How does a helical binder grip a surface where oily side chains sit among acids and bases? That is the problem posed by a patch, made mostly of strands, on the NIF system FeS cluster assembly NifU N-terminal domain-containing protein from an Acidobacteriota bacterium.

The target sequence: MNQYSETFLDHYRRPRNLGDLVDSDAVAIVHNEICGDVLRVAIAVEPDTEAERRRIIAIRFKAYGCAATIAVASVISEMVVGTRVADIDRIDDDDVVAALDGLPAGRIHAVVLGRAALREAIAQLS

The starting minibinder, 92 residues long: SPSYSESVRRALKFVIRRLEEAFRELAEGELSPKMARMWRRHPAKIREIAGRIKQLLARVEALQKEPRVSRDKVTAITDEFFDLMEEYKALQ

Co-folded model of the target and the binder:
């Protein structure tokens, strides 16, 4: 059945990095037209570093959608702090699913949306 | 890959559609058993939400016409969108 792991429920109930980011370097908003989910991600990166080598130092998100969108955004936000902008795409869907200790196949759209928001925010830094 | 402005404008079109849909649902009033129940239980709050939807729609539409999309305005508008939709969901 559509049972969620304890890790998923923790991220849904106590989402990390929910909210606004003061003095962000980029803000992206994405949506899924089919399910109606909306996700906004704001990031800040290291100053004065070459764009490809800059590390994400802070991230915040807000979402309207299902529990999976919130939980996925929460875990992605933890995974990416300290990561180089150029290395973000090394985190694939399976990495996110594993970090949540599983995710029903019908909820993979939340992972796609979360990664899309991050990629769109990073695209602004160029 | 689309520019920042193009990406944001696409998402804001979706925000507009979601707000218009919510407004139409509220306008159904007693025509829907669910909406009739919401109106009976929360009449003042529903009127407040409907007014905020109209104000937010005007703000989003104005932002869509600006030559450059300000991050501060996107943040402020989407903050209100997220708050508003959560309050609307809680009535159900």
């Amino acid at each position: 059945m559509n049972q969620y792991s304890e890790t998923f429920l923790d991220h849904y109930r106590r989402p990390r990095n929910l909210g606004d980011l003061v003095d962000s370097d980029a803000v992206a908003i994405v949506h899924n037209e089919i399910c109606g989910d909306v996700l906004r991600v704001a990031i800040a990166v290291e100053p004065d570093t070459e764009a490809e080598r800059r590390r994400i130092i802070a991230i915040r998100f807000k979402a309207y959608g299902c529990a999976a969108t919130i939980a996925v955004a929460s875990v992605i936000s933890e995974m990416v702090v300290g990561t180089r902008v150029a290395d973000i795409d090394r985190i694939d869907d399976d990495d996110v699913v594993a970090a949540l200790d599983g995710l029903p196949a019908g909820r993979i759209h939340a992972v796609v949306l979360g990664r899309a928001a991050l990629r769109e925010a990073i695209a602004q830094l160029s | 890959s689309p520019s920042y402005s193009e990406s944001v404008r696409r998402a804001l079109k979706f925000v507009i559609r979601r707000l218009e849909e919510a407004f139409r649902e509220l306008a159904e009033g007693e025509l829907s058993p669910k909406m009739a129940r919401m109106w009976r239980r929360h009449p003042a709050k529903i009127r407040e939400i409907a007014g905020r939807i109209k104000q937010l729609l005007a703000r989003v539409e104005a932002l869509q016409k600006e030559p450059r999309v300000s991050r501060d305005k996107v943040t402020a508008i989407t903050d209100e969108f997220f708050d508003l939709m959560e309050e609307y969901k809680a009535l159900q």

However believable, the structures and binding effects here are computed, not measured.

Binder helix 1 lies along target I29, H31 and E33, while helix 4 covers target V38 and Y64 and meets the charged trio D20, R40 and K62. Each candidate is made from the parent, the best design so far.

## Positions 79 and 82

What happens when helix 4 takes D to R at position 79 and F to I at position 82? The pair is predicted to impair binding greatly. In the parent, D79 forms salt bridges with target R40 and K62, and F82 nestles against target V38, R40, K62, A63 and Y64. The candidate cannot be placed reliably, so charge repulsion and loss of the ring are only possible explanations.

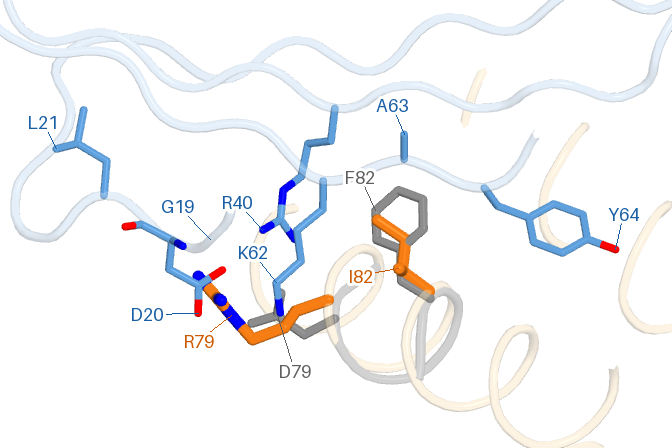
D to R at position 79 and F to I at position 82, overlaid on the parent's pose near target R40, K62 and Y64, with old side chains gray, new ones orange and target residues blue. These views use one predicted model apiece and draw its polar contacts as dashes; the text counts only contacts that most of the models share.

## Position 18

How does R to L at position 18, in helix 1, fare? It is predicted to improve binding greatly, and this candidate becomes the parent. Arginine's hydrogen bond to target Y64 gives way to leucine packing on that residue, and binder V15 now meets target V38. Nonpolar contact may suit this patch, at least in this parent.

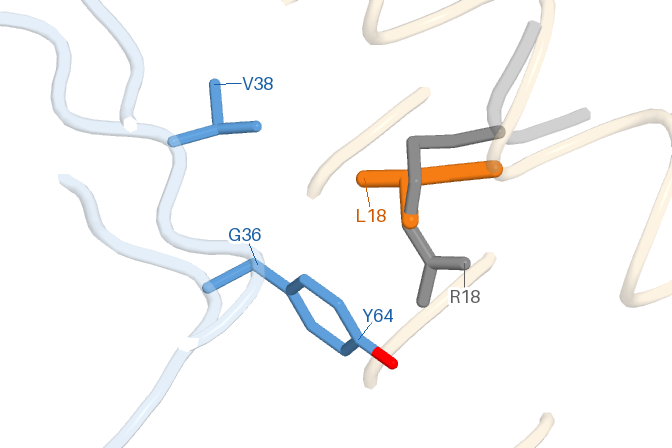
R to L at position 18, with target G36, V38 and Y64.

## Positions 11 and 89

What about A to E at position 11 with K to E at position 89? Together they are predicted to impair binding. In helix 1, E11 keeps alanine's contacts with target I29 and V30 and adds hydrogen bonds to H31. In helix 4, E89 hydrogen-bonds to target Y64, where lysine only grazed G65. But binder V8, F14 and V15 each lose some packing, which may outweigh the new bonds.

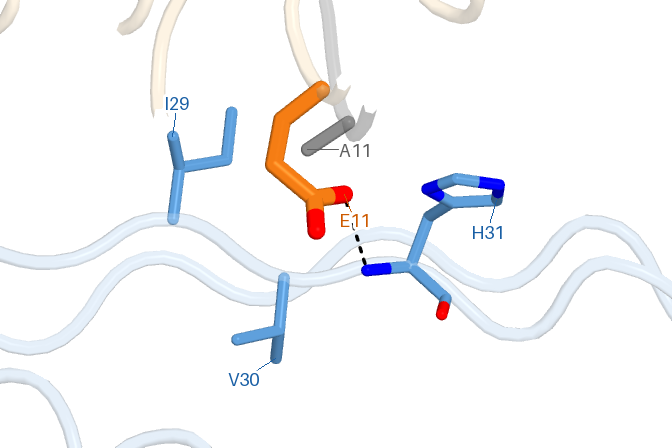
A to E at position 11, with target I29, V30 and H31.

## Positions 11 and 72

How do A to L at position 11 and D to E at position 72 compare with the parent? The prediction is sharply impaired binding. L11 touches target I29 and H31 instead of I29 and V30, while binder Y4, V8 and V15 lose contacts. Position 72, in helix 4, has no lasting target contact either way. Leucine may wedge helix 1 away, though its effect is not isolated.

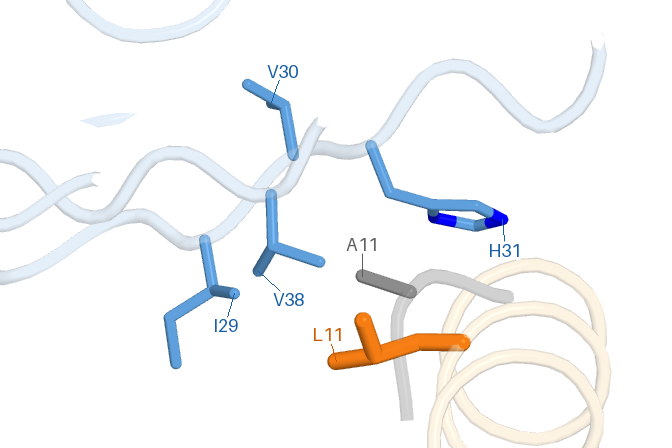
A to L at position 11, with target I29, V30 and H31.

## Leucine at position 81

What does F to L at position 81 do? This helix 4 substitution is predicted to impair binding severely. Phenylalanine rests on target V38 and Y64, whereas leucine holds neither, probably because it lacks the ring's reach.

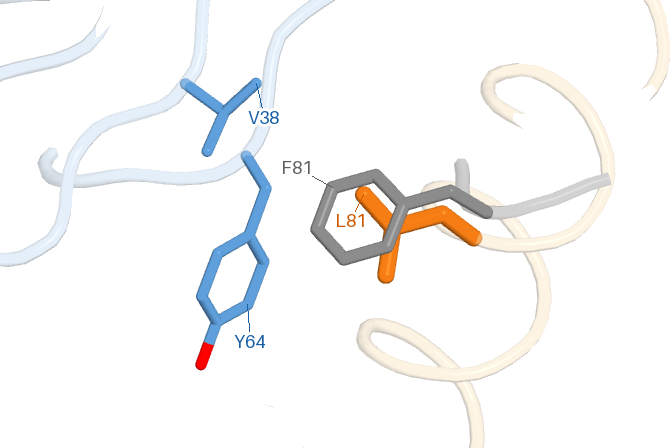
F to L at position 81, with target V38 and Y64.

## Tyrosine at position 81

And F to Y at position 81? It is predicted to impair binding, though less than leucine. Tyrosine keeps target V38, but both it and binder L18 lose contact with target Y64. The added hydroxyl seems to fit this nonpolar contact poorly.

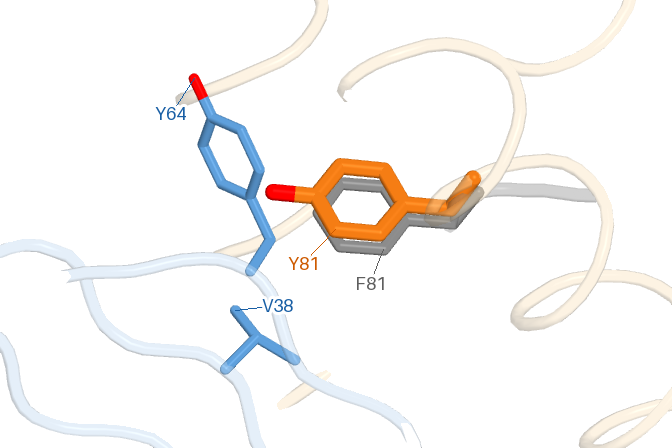
F to Y at position 81, with target V38 and Y64.

## Position 82

What follows from F to Y at position 82, next door? Binding is predicted to be greatly impaired. Phenylalanine is hemmed in by target V38, R40 and K62 through Y64, perhaps leaving no room for a hydroxyl. Without a trustworthy pose, tyrosine's contacts are unknown.

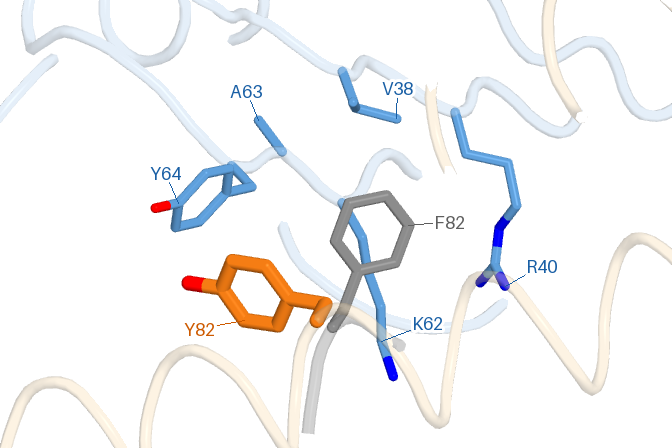
F to Y at position 82, overlaid on the parent's pose near target V38, R40, K62 and Y64.

## Positions 4 and 79

Where do Y to F at position 4 and D to N at position 79 lead? They are predicted to improve binding, and both carry forward. Either ring at position 4, in helix 1, leans on target Q124. N79 replaces aspartate's salt bridges with hydrogen bonds to target R40 and K62, and also bonds to D20, previously a nearby like charge. Relief of that repulsion is plausible, but this pair alone cannot assign the credit.

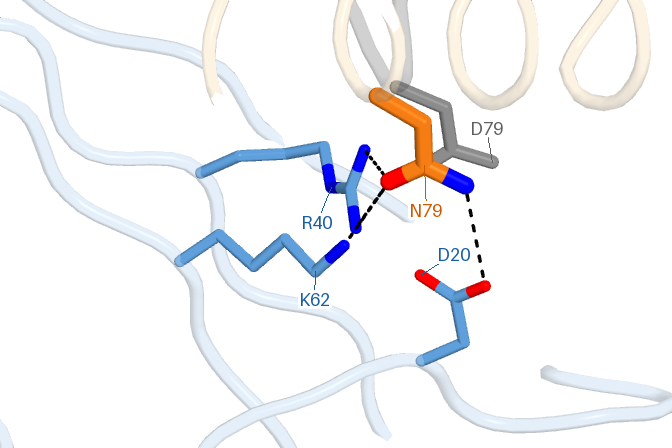
D to N at position 79, with target D20, R40 and K62.

## Positions 3 and 82

What comes of S to T at position 3 with F to W at position 82? A large impairment of binding is predicted. Position 3, in the opening loop, loses a faint touch on target Q124. Tryptophan gains a hydrogen bond to the backbone of target A63 but gives up R40, and binder F81 comes off target V38. The bigger ring may disturb its neighbor's packing.

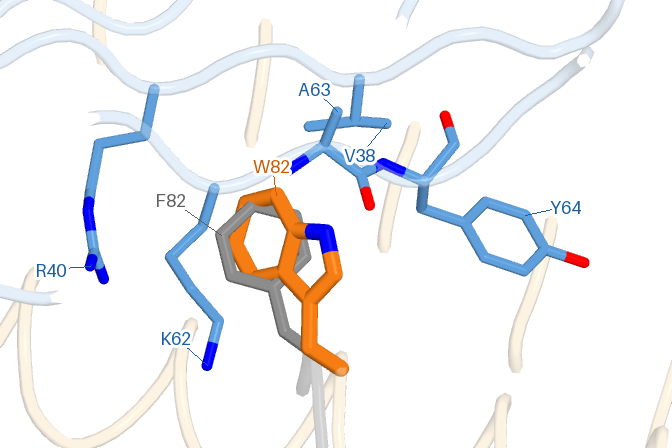
F to W at position 82, with target V38, R40, A63 and Y64.

## Position 50

What is the effect of A to L at position 50, in helix 3? It is predicted to improve binding and joins the parent. Neither residue has a steady target contact, so local contacts do not explain the gain. Elsewhere, binder S1 and P2 gain hydrogen bonds to target E120 and Q124, and binder F4 trades target Q124 for V27. Binder S7 and A11 release target E120 and I29.

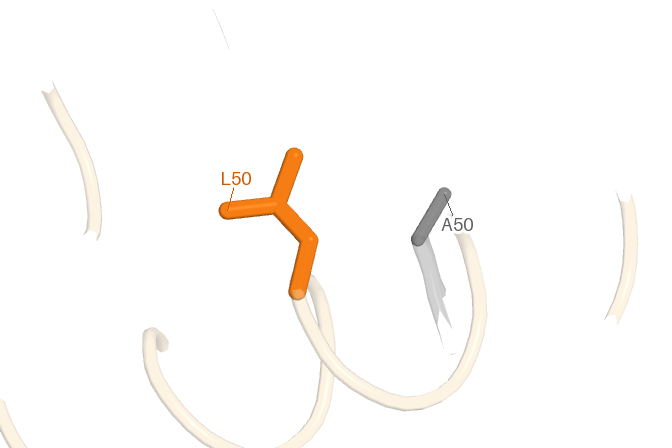
A to L at position 50, with the old binder overlaid on the new pose and no target residue near enough to draw.

## Position 85

How does helix 4 respond to M to F at position 85? The substitution is predicted to impair binding. Both side chains lie against target Y64, but the newly gained contacts of binder S1, P2 and F4 revert to the earlier arrangement. Flexible methionine may settle here more easily than a rigid ring.

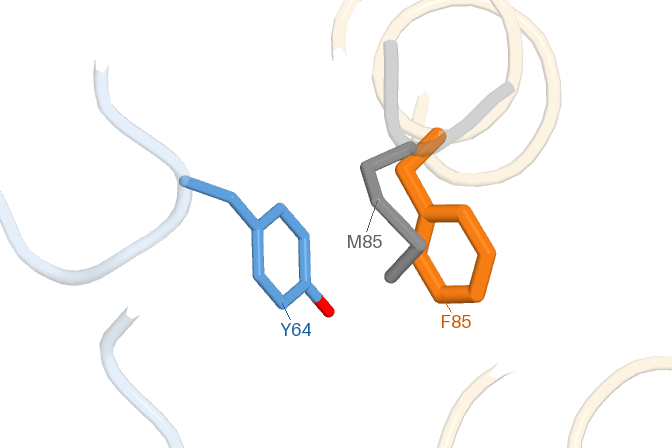
M to F at position 85, with target Y64.

## Positions 18 and 39

What if L to R at position 18 accompanies W to Y at position 39? This candidate is predicted to bind far more weakly. By now L18 only brushes target G36, and arginine merely skims G36 and Y64. Position 39, in helix 2, has no steady target contact with either ring. Contacts near the binder's N terminus rearrange, but the cause of so large a loss is unclear.

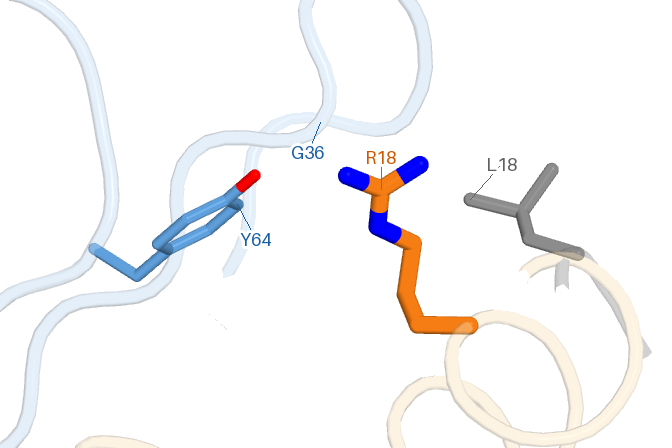
L to R at position 18, with the old binder overlaid on the new pose near target G36 and Y64.

## Arginine at position 18

What, then, does L to R at position 18 do alone? Predicted binding is essentially unchanged, and the parent stays. Arginine grazes target E33 through G36, much as leucine grazes G36. Leucine's early advantage thus appears to depend on context, and the preceding loss points to the position 39 substitution or the combination.

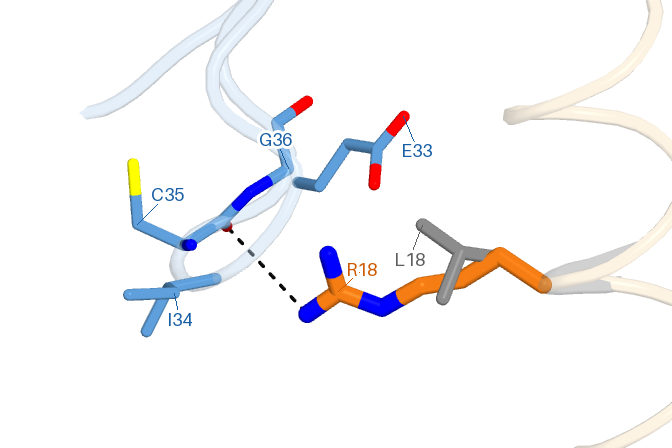
L to R at position 18, with target E33, I34, C35 and G36.

## Position 4

How does F to Y at position 4 turn out? Predicted binding holds level, so F4 stays. Both rings lie on target V27, A28 and I29. This indifference to the hydroxyl suggests that N79 supplied the earlier paired gain, although the parent has since changed.

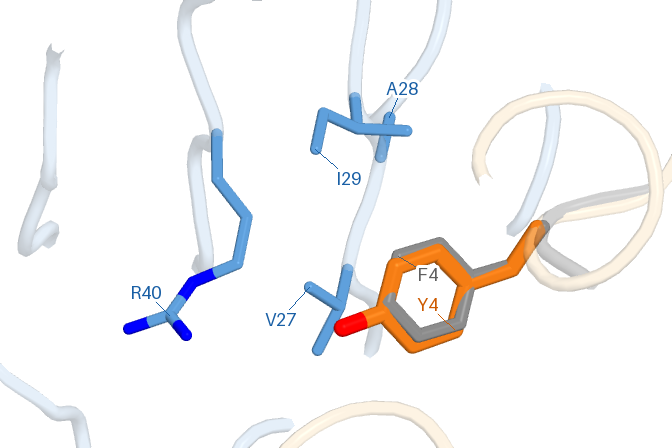
F to Y at position 4, with target V27, A28 and I29.

## Position 11

What does A to Y at position 11 bring? It is predicted to impair binding greatly. Alanine touches target H31, and tyrosine adds I29 and V38, but the binder shifts and loses contacts at S1, P2 and F4. Every candidate with a larger residue here fares worse, suggesting that helix 1 needs a small one to sit properly.

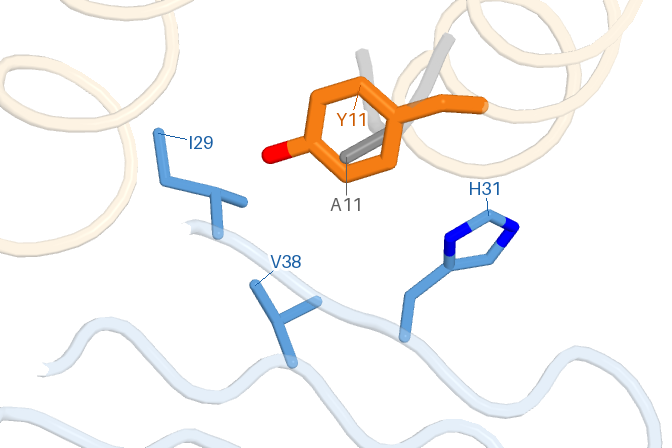
A to Y at position 11, with target I29, H31 and V38.

## Positions 79 and 85

What of N to Y at position 79 with M to F at position 85? The pair is predicted to impair binding severely. Y79 trades asparagine's hydrogen bonds to target D20, R40 and K62 for packing on D20 and R40 and a bond to the L21 backbone. F85 still meets target Y64, and the binder shifts. Since F85 alone costs less, losing the polar network probably adds to the damage.

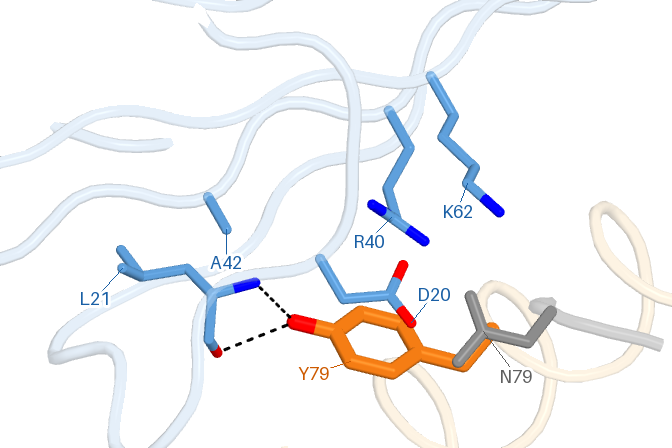
N to Y at position 79, with target D20, L21, R40 and K62.

## Serine at position 18

What happens with L to S at position 18? Predicted binding stays about the same, and the parent is kept. Serine gives up only leucine's glancing contact with target G36, so there is apparently little to lose.

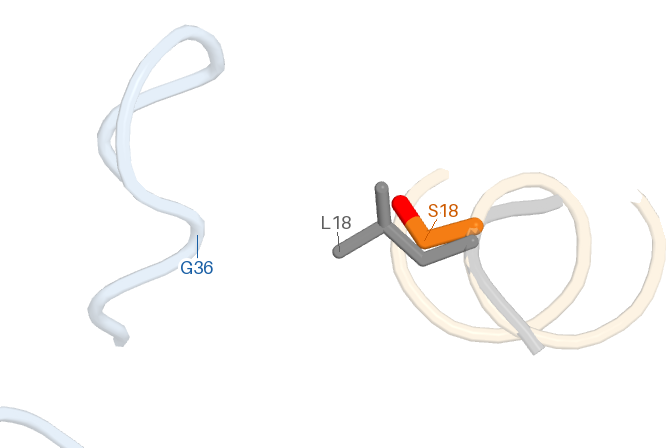
L to S at position 18, with target G36.

## What the target wants

The best design carries Y to F at position 4, R to L at position 18, A to L at position 50 and D to N at position 79. Its interface is confidently modelled, and it is predicted to bind far better than the start.

Its sequence: SPSFSESVRRALKFVIRLLEEAFRELAEGELSPKMARMWRRHPAKIREILGRIKQLLARVEALQKEPRVSRDKVTAITNEFFDLMEEYKALQ

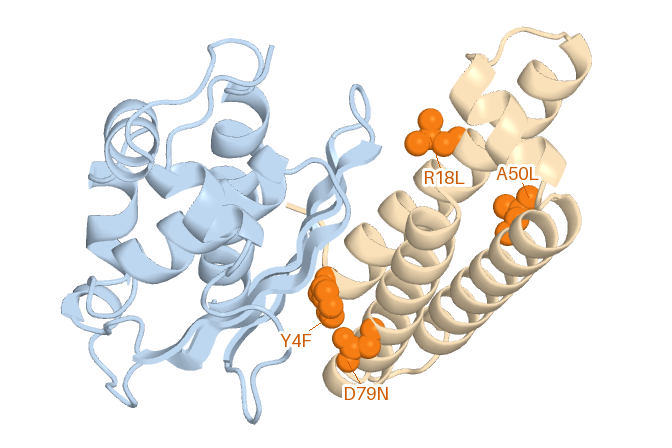
The whole final complex, with the target pale blue, the binder pale orange and the substituted side chains as orange spheres.

The predictions favor phenylalanines at binder positions 81 and 82 and methionine at 85, together covering target V38 and Y64. Beside them, they favor a neutral amide at 79 that can hydrogen-bond to target D20, R40 and K62 alike. Helix 1 does best with a small residue at 11 and accepts phenylalanine or tyrosine at 4. Leucine at 18 helps early but later proves replaceable, and leucine at 50 helps for unclear reasons. Binder F14, R17, R71 and T78 also carry the interface, though no candidate tests them.

The predictions argue against bulk at 11, a ring at 85, large or charged residues at 79, and shrinking or enlarging the phenylalanines at 81 and 82, even by a hydroxyl.